# Fitting a nanobody to a bacterial PIN domain protein

How can a binder cover a surface that is both greasy and polar? The site on this target, a bacterial PIN domain-containing protein, is mostly helical, and it sets leucine, proline and phenylalanine among amides and charged groups. A binder must displace water from the nonpolar side chains without leaving buried polar groups unpaired.

Target sequence: MCSLQRPLDTKTQIRVAVEAEAILNVISLWEAGQFELVSSQALMFEAEQITPSPRKAYILEALSKADLFLQPNKQIEEQAQVFVNSGIKPLDALHLAFSVEAEANYFCTCDDRFLRRAKEVDTLQTKVVSPLELITELSQ

Starting nanobody: EVQLVESGGGLVQPGRSLTLSCAASGFNFRYATMGWYRQAPGKQRELVAAIGFDFTFYADSVKGRFTISRDNAKNSIYLQMNSLRPEDTALYYCAASLSASSDYYWGQGTQVTVSS

Here is the predicted structure of the unmutated complex.
Amino acid sequence: MCSLQRPLDTKTQIRVAVEAEAILNVISLWEAGQFELVSSQALMFEAEQITPSPRKAYILEALSKADLFLQPNKQIEEQAQVFVNSGIKPLDALHLAFSVEAEANYFCTCDDRFLRRAKEVDTLQTKVVSPLELITELSQ
Amino acid sequence: EVQLVESGGGLVQPGRSLTLSCAASGFNFRYATMGWYRQAPGKQRELVAAIGFDFTFYADSVKGRFTISRDNAKNSIYLQMNSLRPEDTALYYCAASLSASSDYYWGQGTQVTVSS
């Protein structure tokens, strides 16, 4: 399963390995200063597991240039527990909790199950979107 | 190949303790999010506890009674279950997630029965 994650306007987390034309456009907008990129200890830990490739190198470089980097804290852990209680898988719940604590505008994922569940959960100011939805949001 | 082998289940009286173990192989254990799930007869499989690189989660029903731990040197996780209740009776499964949004790998389960 490929996760189509994108660097985004303020406090957005990147998930693994996107090659779609849409993600390249969003990365271009980030590099042009349209967004702030949010990274975290959990994202760095997960990115280190990616099979060596040009894509891995690109993702690590983007994360190394992140505008904001978050470490775990009690509030993130408490918010992640709420998401787990709502049926979101523990690691996904942690990533979402980092985004919410960072006050990210968007959390981007290509996981359809996760997108559907996020509609049933209070994600505060963070809107959970697909890459296509994100591009649509940003074109407005 | 990924393998998860649970052990430590059994029949115990209410109020007693058990420790479950899960030995893992076939993947880079230190990077995995590991967990314990349980399924009682006629019920959905539910998360009991999870442990990752630097986080833990517990189901509300087991907080304060159960403790998950991991030993990366032994590629193992454990579940210390204290103050056991009849409603803790279930088949307990070890689970591993190798990355976000990936499917779980599952063990075969170990039965815990709490009965007078």
């Amino acid at each position: 399963m490929c996760s189509l994650q994108r660097p985004l306007d303020t406090k957005t987390q990147i998930r693994v390995a996107v090659e779609a034309e849409a993600i390249l456009n969003v990365i271009s907008l980030w590099e042009a200063g349209q967004f702030e990129l949010v990274s975290s200890q959990a994202l760095m830990f997960e990115a280190e597991q990616i099979t060596p490739s040009p894509r891995k190198a690109y993702i690590l470089e983007a994360l190394s240039k992140a505008d904001l980097f978050l470490q775990p804290n009690k509030q993130i852990e408490e918010q992640a527990q709420v998401f787990v209680n709502s049926g979101i898988k523990p690691l996904d719940a942690l990533h979402l909790a980092f985004s919410v604590e960072a006050e990210a505008n968007y959390f981007c994922t290509c996981d359809d199950r996760f997108l559907r569940r996020a509609k049933e959960v209070d994600t505060l100011q963070t809107k959970v979107v697909s890459p296509l939805e994100l591009i649509t949001e940003l074109s407005q | 190949e990924v393998q998860l082998v649970e052990s430590g289940g059994g029949l115990v009286q209410p109020g007693r303790s058990l420790t479950l173990s899960c030995a893992a192989s076939g993947f880079n254990f230190r990077y995995a999010t590991m967990g314990w799930y349980r399924q009682a007869p006629g019920k959905q499989r539910e998360l009991v506890a999870a442990i990752g690189f630097d986080f833990t989660f517990y189901a509300d029903s087991v907080k304060g009674r159960f403790t998950i731990s991991r030993d990366n040197a032994k590629n193992s996780i454990y579940l210390q279950m204290n103050s056991l209740r009849p409603e803790d009776t279930a088949l307990y499964y070890c689970a591993a997630s190798l990355s976000a949004s990936s499917d779980y790998y599952w063990g075969q389960g170990t039965q815990v029965t709490v009965s007078s």

Residues are numbered sequentially along each chain, not by an antibody scheme. All structures and outcomes here come from computation rather than experiment.

At the start, the binder's CDR1 loop meets target Phe45 and Gln49, CDR2 covers a stretch including target Pro90, Leu91 and Leu94, and CDR3 supplies several hydrogen bonds. Every substitution is made in the binder, on the best design so far, called the current lead.

## 1. Position 104 in CDR3

What would you expect tyrosine 104 to valine to do to binding strength?

Result: It is predicted to weaken binding greatly, so the starting design remains the lead. Tyr104 rests against target Lys89, whereas the valine mutant cannot be placed reliably on the target. An aromatic ring offers a broad face to lysine's hydrocarbon stem, which valine may be too short to reach.

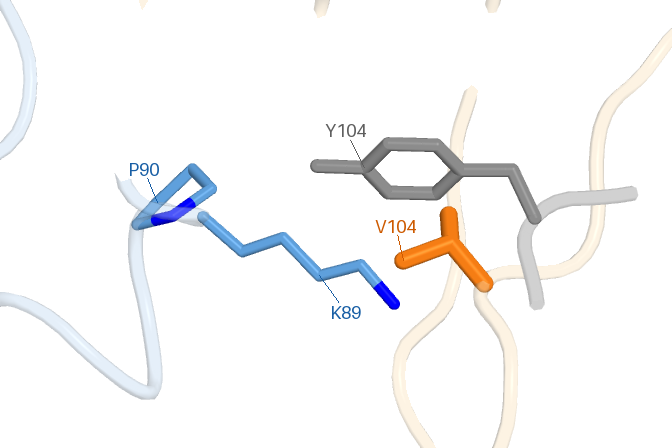
Tyrosine 104 to valine near target Lys89 and Pro90, with the old side chain gray, the new one orange and target residues blue. In every panel, a dashed line is a polar contact in that particular model; the text goes by what most predictions agree on, which may be fewer bonds.

## 2. Position 100 in CDR3

Is the alanine 100 to asparagine mutant worse at binding than the current lead?

Result: No, it is predicted to be better and becomes the lead. Ala100 contacts target Leu91 and makes a backbone hydrogen bond to target Glu46, while Asn100 only grazes target Pro7. Those local changes do not explain the gain. The benefit may be indirect, since binder Ser99 acquires a hydrogen bond to target Gln49.

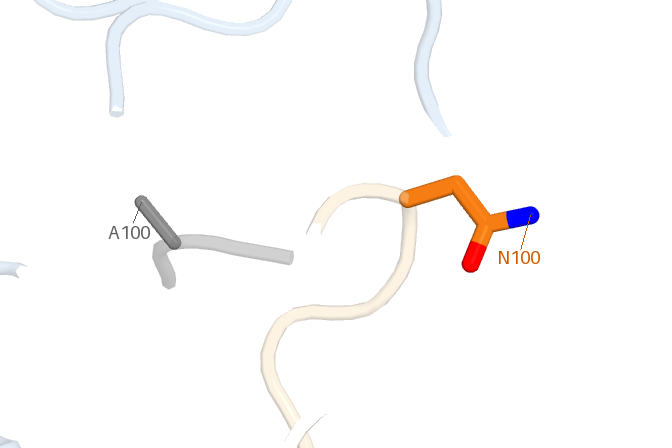
Alanine 100 to asparagine, with the old binder overlaid on the new pose.

## 3. Positions 31 in CDR1 and 53 in CDR2

Should tyrosine 31 to tryptophan, combined with phenylalanine 53 to glycine, be avoided?

Result: Yes, predicted binding drops sharply, and the pair is discarded. Tyr31 lies against target Phe45, Glu48 and Gln49, and Phe53 against target Gln41, Ala42 and Phe45. The mutant has no dependable pose. Enlarging one ring and deleting the other may spoil the fit around target Phe45, but neither substitution can be blamed alone.

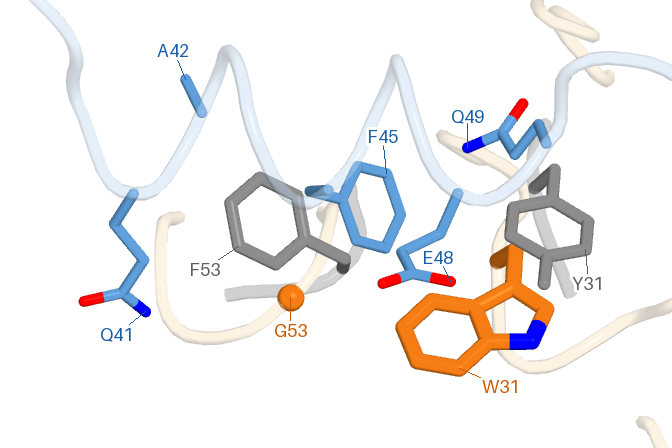
Tyrosine 31 to tryptophan and phenylalanine 53 to glycine, near target Gln41, Ala42, Phe45, Glu48 and Gln49.

## 4. Position 52 in CDR2

What effect, if any, should glycine 52 to valine have?

Result: It is expected to strengthen binding and is carried forward. Glycine has no side chain and makes no lasting contact, while Val52 reaches target Leu91, plausibly filling a nonpolar gap. Its neighbours adjust too: binder Phe53 picks up target Leu91 and Leu94, and binder Phe55 trades target Pro90 and Leu91 for Pro72.

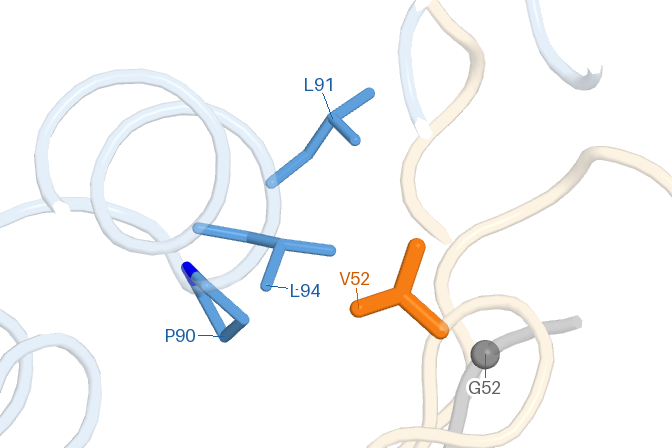
Glycine 52 to valine beside target Pro90, Leu91 and Leu94.

## 5. Positions 55 in CDR2 and 102 in CDR3

Does a mutant with phenylalanine 55 to arginine and serine 102 to tryptophan bind worse than the current lead?

Result: Yes, it is predicted to be far worse, and the lead stands. Phe55 sits against target Pro72, Glu77, Leu94 and Phe98, and Ser102 against target Arg113. No trustworthy arrangement emerges for the mutant. A charge in largely nonpolar surroundings could be costly, as could a bulky ring replacing serine, and this pair does not separate the two.

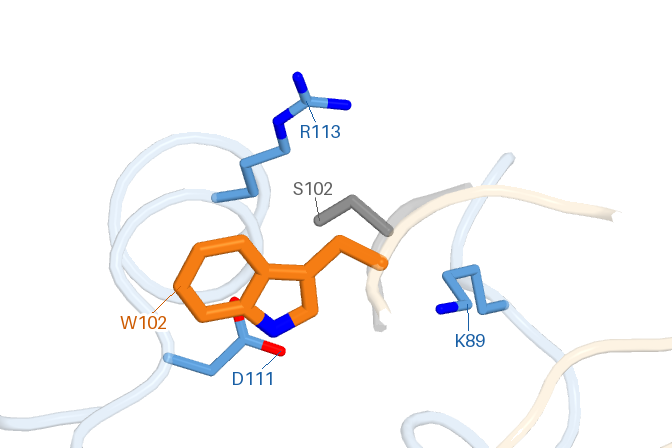
Serine 102 to tryptophan, overlaid on the earlier pose, with target Lys89, Asp111 and Arg113.

## 6. Position 33 in CDR1

Should threonine 33 to glutamine be avoided?

Result: Yes, computed binding falls, so threonine stays. Thr33 contacts target Pro90, while Gln33 contacts target Leu91 instead. A long, flexible side chain ending in an amide may suit this nonpolar spot less well than compact threonine does.

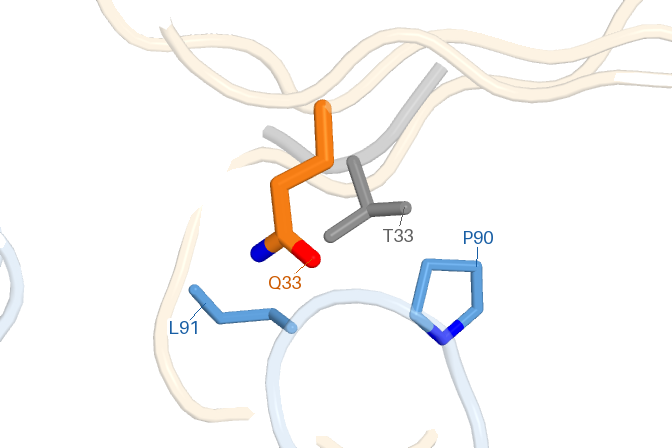
Threonine 33 to glutamine beside target Pro90 and Leu91.

## 7. Positions 33 in CDR1 and 56 in CDR2

How would you expect threonine 33 to valine, together with threonine 56 to alanine, to affect binding?

Result: The pair is predicted to weaken it greatly and is not kept. Residue 33 again moves from target Pro90 to Leu91. Thr56 only brushes target Gln81, and Ala56 brushes both Gln81 and Glu77. Binder Asp60 even gains a hydrogen bond to target Asn85. These contacts do not explain so large a loss or show which substitution causes it.

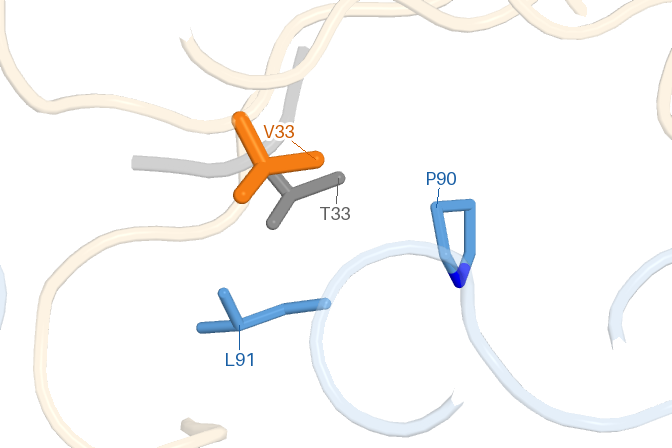
Threonine 33 to valine beside target Pro90 and Leu91.

## 8. Positions 55 and 57 in CDR2

Is the mutant with phenylalanine 55 to isoleucine and phenylalanine 57 to leucine worse than the current lead?

Result: No, its predicted binding is better, and both substitutions are carried forward. Ile55 keeps target Pro72, Glu77 and Leu94 but gives up Phe98. Leu57 keeps target Ala80, Gln81 and Pro90 but gives up Val84. Meanwhile, binder framework residue Leu47 gains target Val84 and Pro90, and binder Val52 gains target Leu94. Smaller side chains that remain hydrophobic may let their neighbours settle closer, though the credit belongs to the pair.

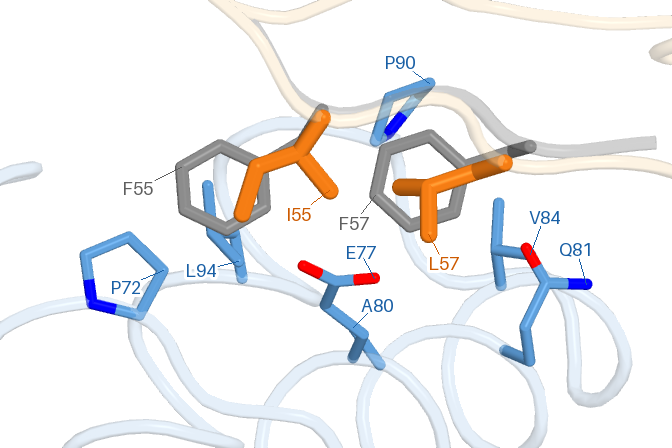
Phenylalanine 55 to isoleucine and phenylalanine 57 to leucine, with target Pro72, Glu77, Ala80, Gln81, Val84, Pro90 and Leu94.

## 9. Position 57 in CDR2

Is leucine 57 to serine a substitution to avoid?

Result: Yes, modelled binding falls steeply, so leucine stays. Leu57 nestles against target Ala80, Gln81 and Pro90, whereas Ser57 finds no consistent partner and the binder adopts a different pose. Serine is probably too small and polar to cover this patch, which may help fix the binder's orientation.

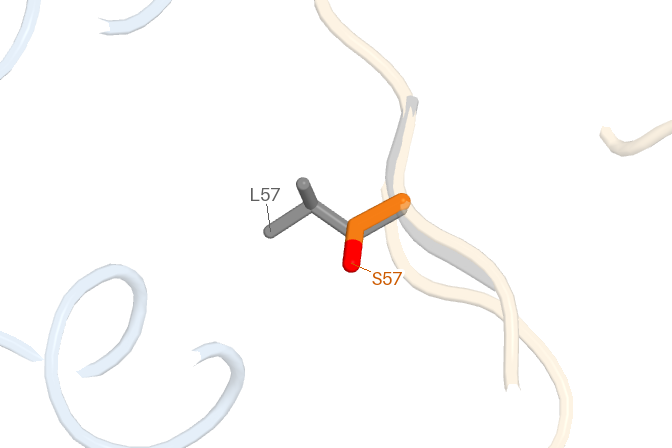
Leucine 57 to serine, with the old binder overlaid on the new pose.

## 10. Position 102 in CDR3

What, if anything, would serine 102 to proline do to binding strength?

Result: Probably nothing: the prediction is about the same, and the lead is unchanged. Ser102 makes a backbone hydrogen bond to target Lys89, which Pro102 exchanges for a faint contact with target Arg113. Binder Phe53 also gains target Pro72. Either the bond contributes little or other adjustments offset its loss.

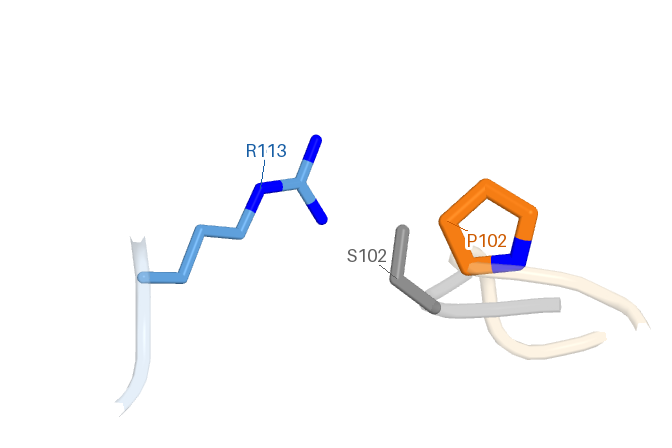
Serine 102 to proline near target Arg113.

## 11. Positions 57 in CDR2 and 103 in CDR3

Does combining leucine 57 to glutamine with aspartate 103 to tyrosine give a worse binder than the current lead?

Result: Yes, it is predicted to be much worse and is set aside. Gln57 retains target Pro90 but exchanges Ala80 and Gln81 for Val84. The salt bridge from Asp103 to target Arg113 disappears, and Tyr103 makes no stable contact. As the pose shifts, binder Leu47 loses target Val84 and Pro90, binder Tyr31 leaves target Gln49 for Gln41 and Ala42, and binder Asn28 meets target Phe45. Both the added polarity at 57 and the lost charge pair could contribute.

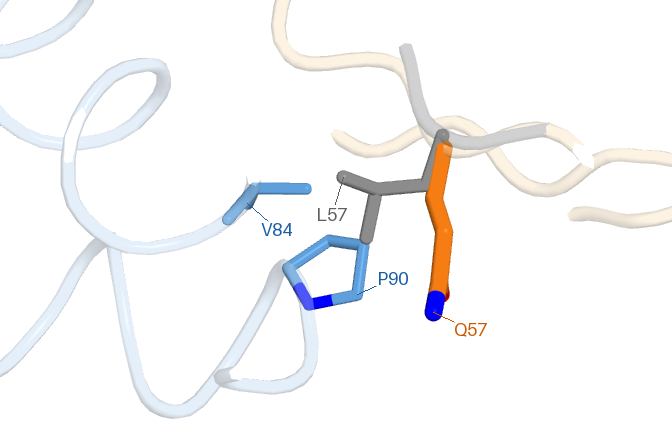
Leucine 57 to glutamine near target Val84 and Pro90, with the old binder overlaid on the new pose.

## 12. Position 53 in CDR2

Should phenylalanine 53 to tyrosine be avoided?

Result: Not necessarily; it is predicted to be neutral, and the lead keeps phenylalanine. Phe53 contacts target Ala42, Phe45 and Leu94. Tyr53 contacts target Gln41, Phe45 and Pro72 and forms a hydrogen bond to that glutamine. The new interactions may simply balance the nonpolar contacts given up.

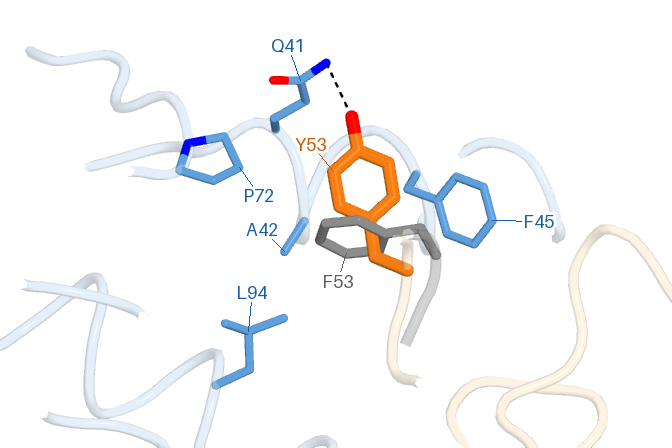
Phenylalanine 53 to tyrosine among target Gln41, Ala42, Phe45, Pro72 and Leu94.

## 13. Position 33 in CDR1

What would you expect from threonine 33 to serine?

Result: Weaker binding is predicted, so threonine stays. In the current lead, Thr33 lightly touches target Pro90 and Leu91. Ser33, one methyl group smaller, skims only Leu91, and binder Tyr58 loses a backbone hydrogen bond to target Asn85. Every replacement tried at 33 loses the Pro90 contact, suggesting that threonine's exact fit matters.

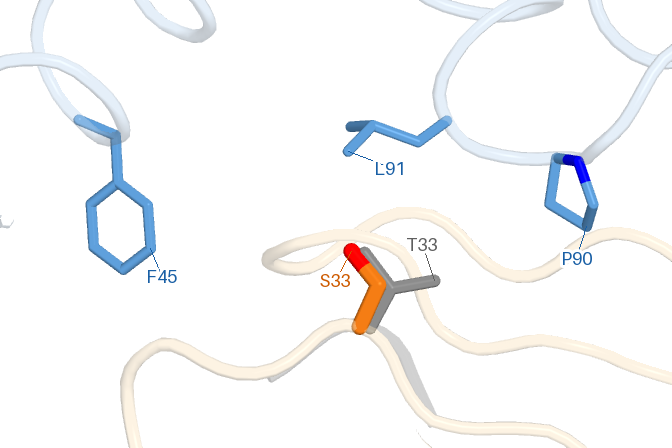
Threonine 33 to serine near target Phe45, Pro90 and Leu91.

## 14. Position 52 in CDR2

Is the valine 52 to lysine mutant worse at binding than the current lead?

Result: Yes, it is computed to be far worse, and valine is retained. Val52 fits against target Pro90, Leu91 and Leu94, while the lysine mutant yields no convincing complex. This hydrophobic cluster probably offers neither room for a long side chain nor a partner for its charge.

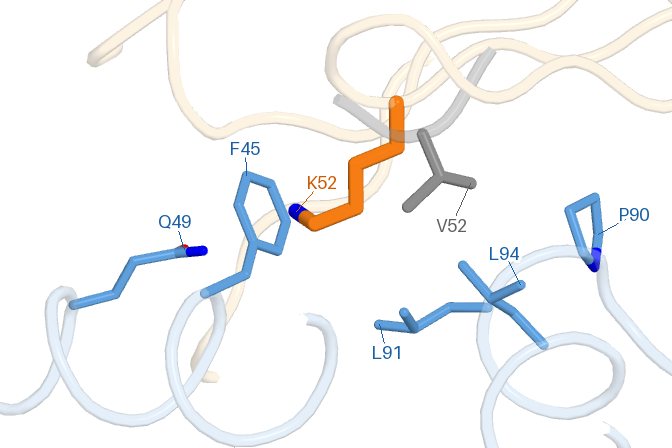
Valine 52 to lysine, overlaid on the earlier pose, with target Phe45, Gln49, Pro90, Leu91 and Leu94.

## 15. Position 53 in CDR2

Should phenylalanine 53 to leucine be avoided?

Result: Not necessarily; predicted binding is comparable, and the lead is unchanged. Leu53 meets the same target residues as Phe53: Ala42, Phe45 and Leu94. Together with the tyrosine mutant, this suggests that hydrophobic bulk is enough here, with or without a ring.

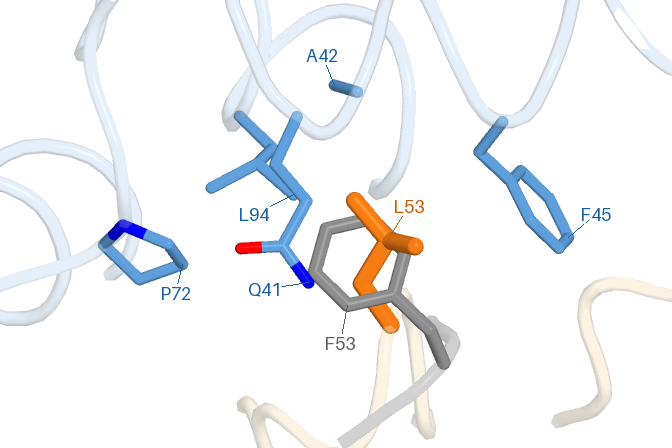
Phenylalanine 53 to leucine among target Gln41, Ala42, Phe45, Pro72 and Leu94.

## What this target wants from a binder

The best design is mutant 8, predicted to bind far better than the start, with a confidently modelled interface. It carries glycine 52 to valine, phenylalanine 55 to isoleucine, phenylalanine 57 to leucine and alanine 100 to asparagine.

Final sequence: EVQLVESGGGLVQPGRSLTLSCAASGFNFRYATMGWYRQAPGKQRELVAAIVFDITLYADSVKGRFTISRDNAKNSIYLQMNSLRPEDTALYYCAASLSNSSDYYWGQGTQVTVSS

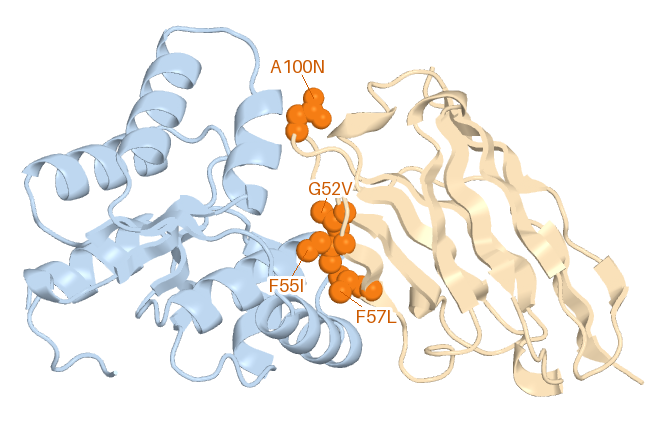
The final complex, with the target pale blue, the binder pale orange and side chains that differ from the start as orange spheres.

The predictions favor a hydrophobic CDR2 centred on target Pro90, Leu91 and Leu94. That means a compact valine at binder position 52 and medium aliphatic side chains at 55 and 57, supported by framework Leu47. Binder position 53 accepts phenylalanine, tyrosine or leucine and joins Tyr31 in covering target Phe45.

Around this core, they favor threonine at binder position 33, asparagine over alanine at 100, and tyrosine over valine at 104, facing target Lys89. Polar links complete the modelled interface: binder Tyr58 and Asp60 to target Asn85, binder Ser99 to target Gln49, and binder Asp103 to target Arg113.

The predictions argue against lysine at binder position 52, serine at 57, valine at 104, and glutamine or serine at 33. Glycine at 53, arginine at 55 and loss of the salt bridge also warrant caution, although each appears only alongside a second substitution.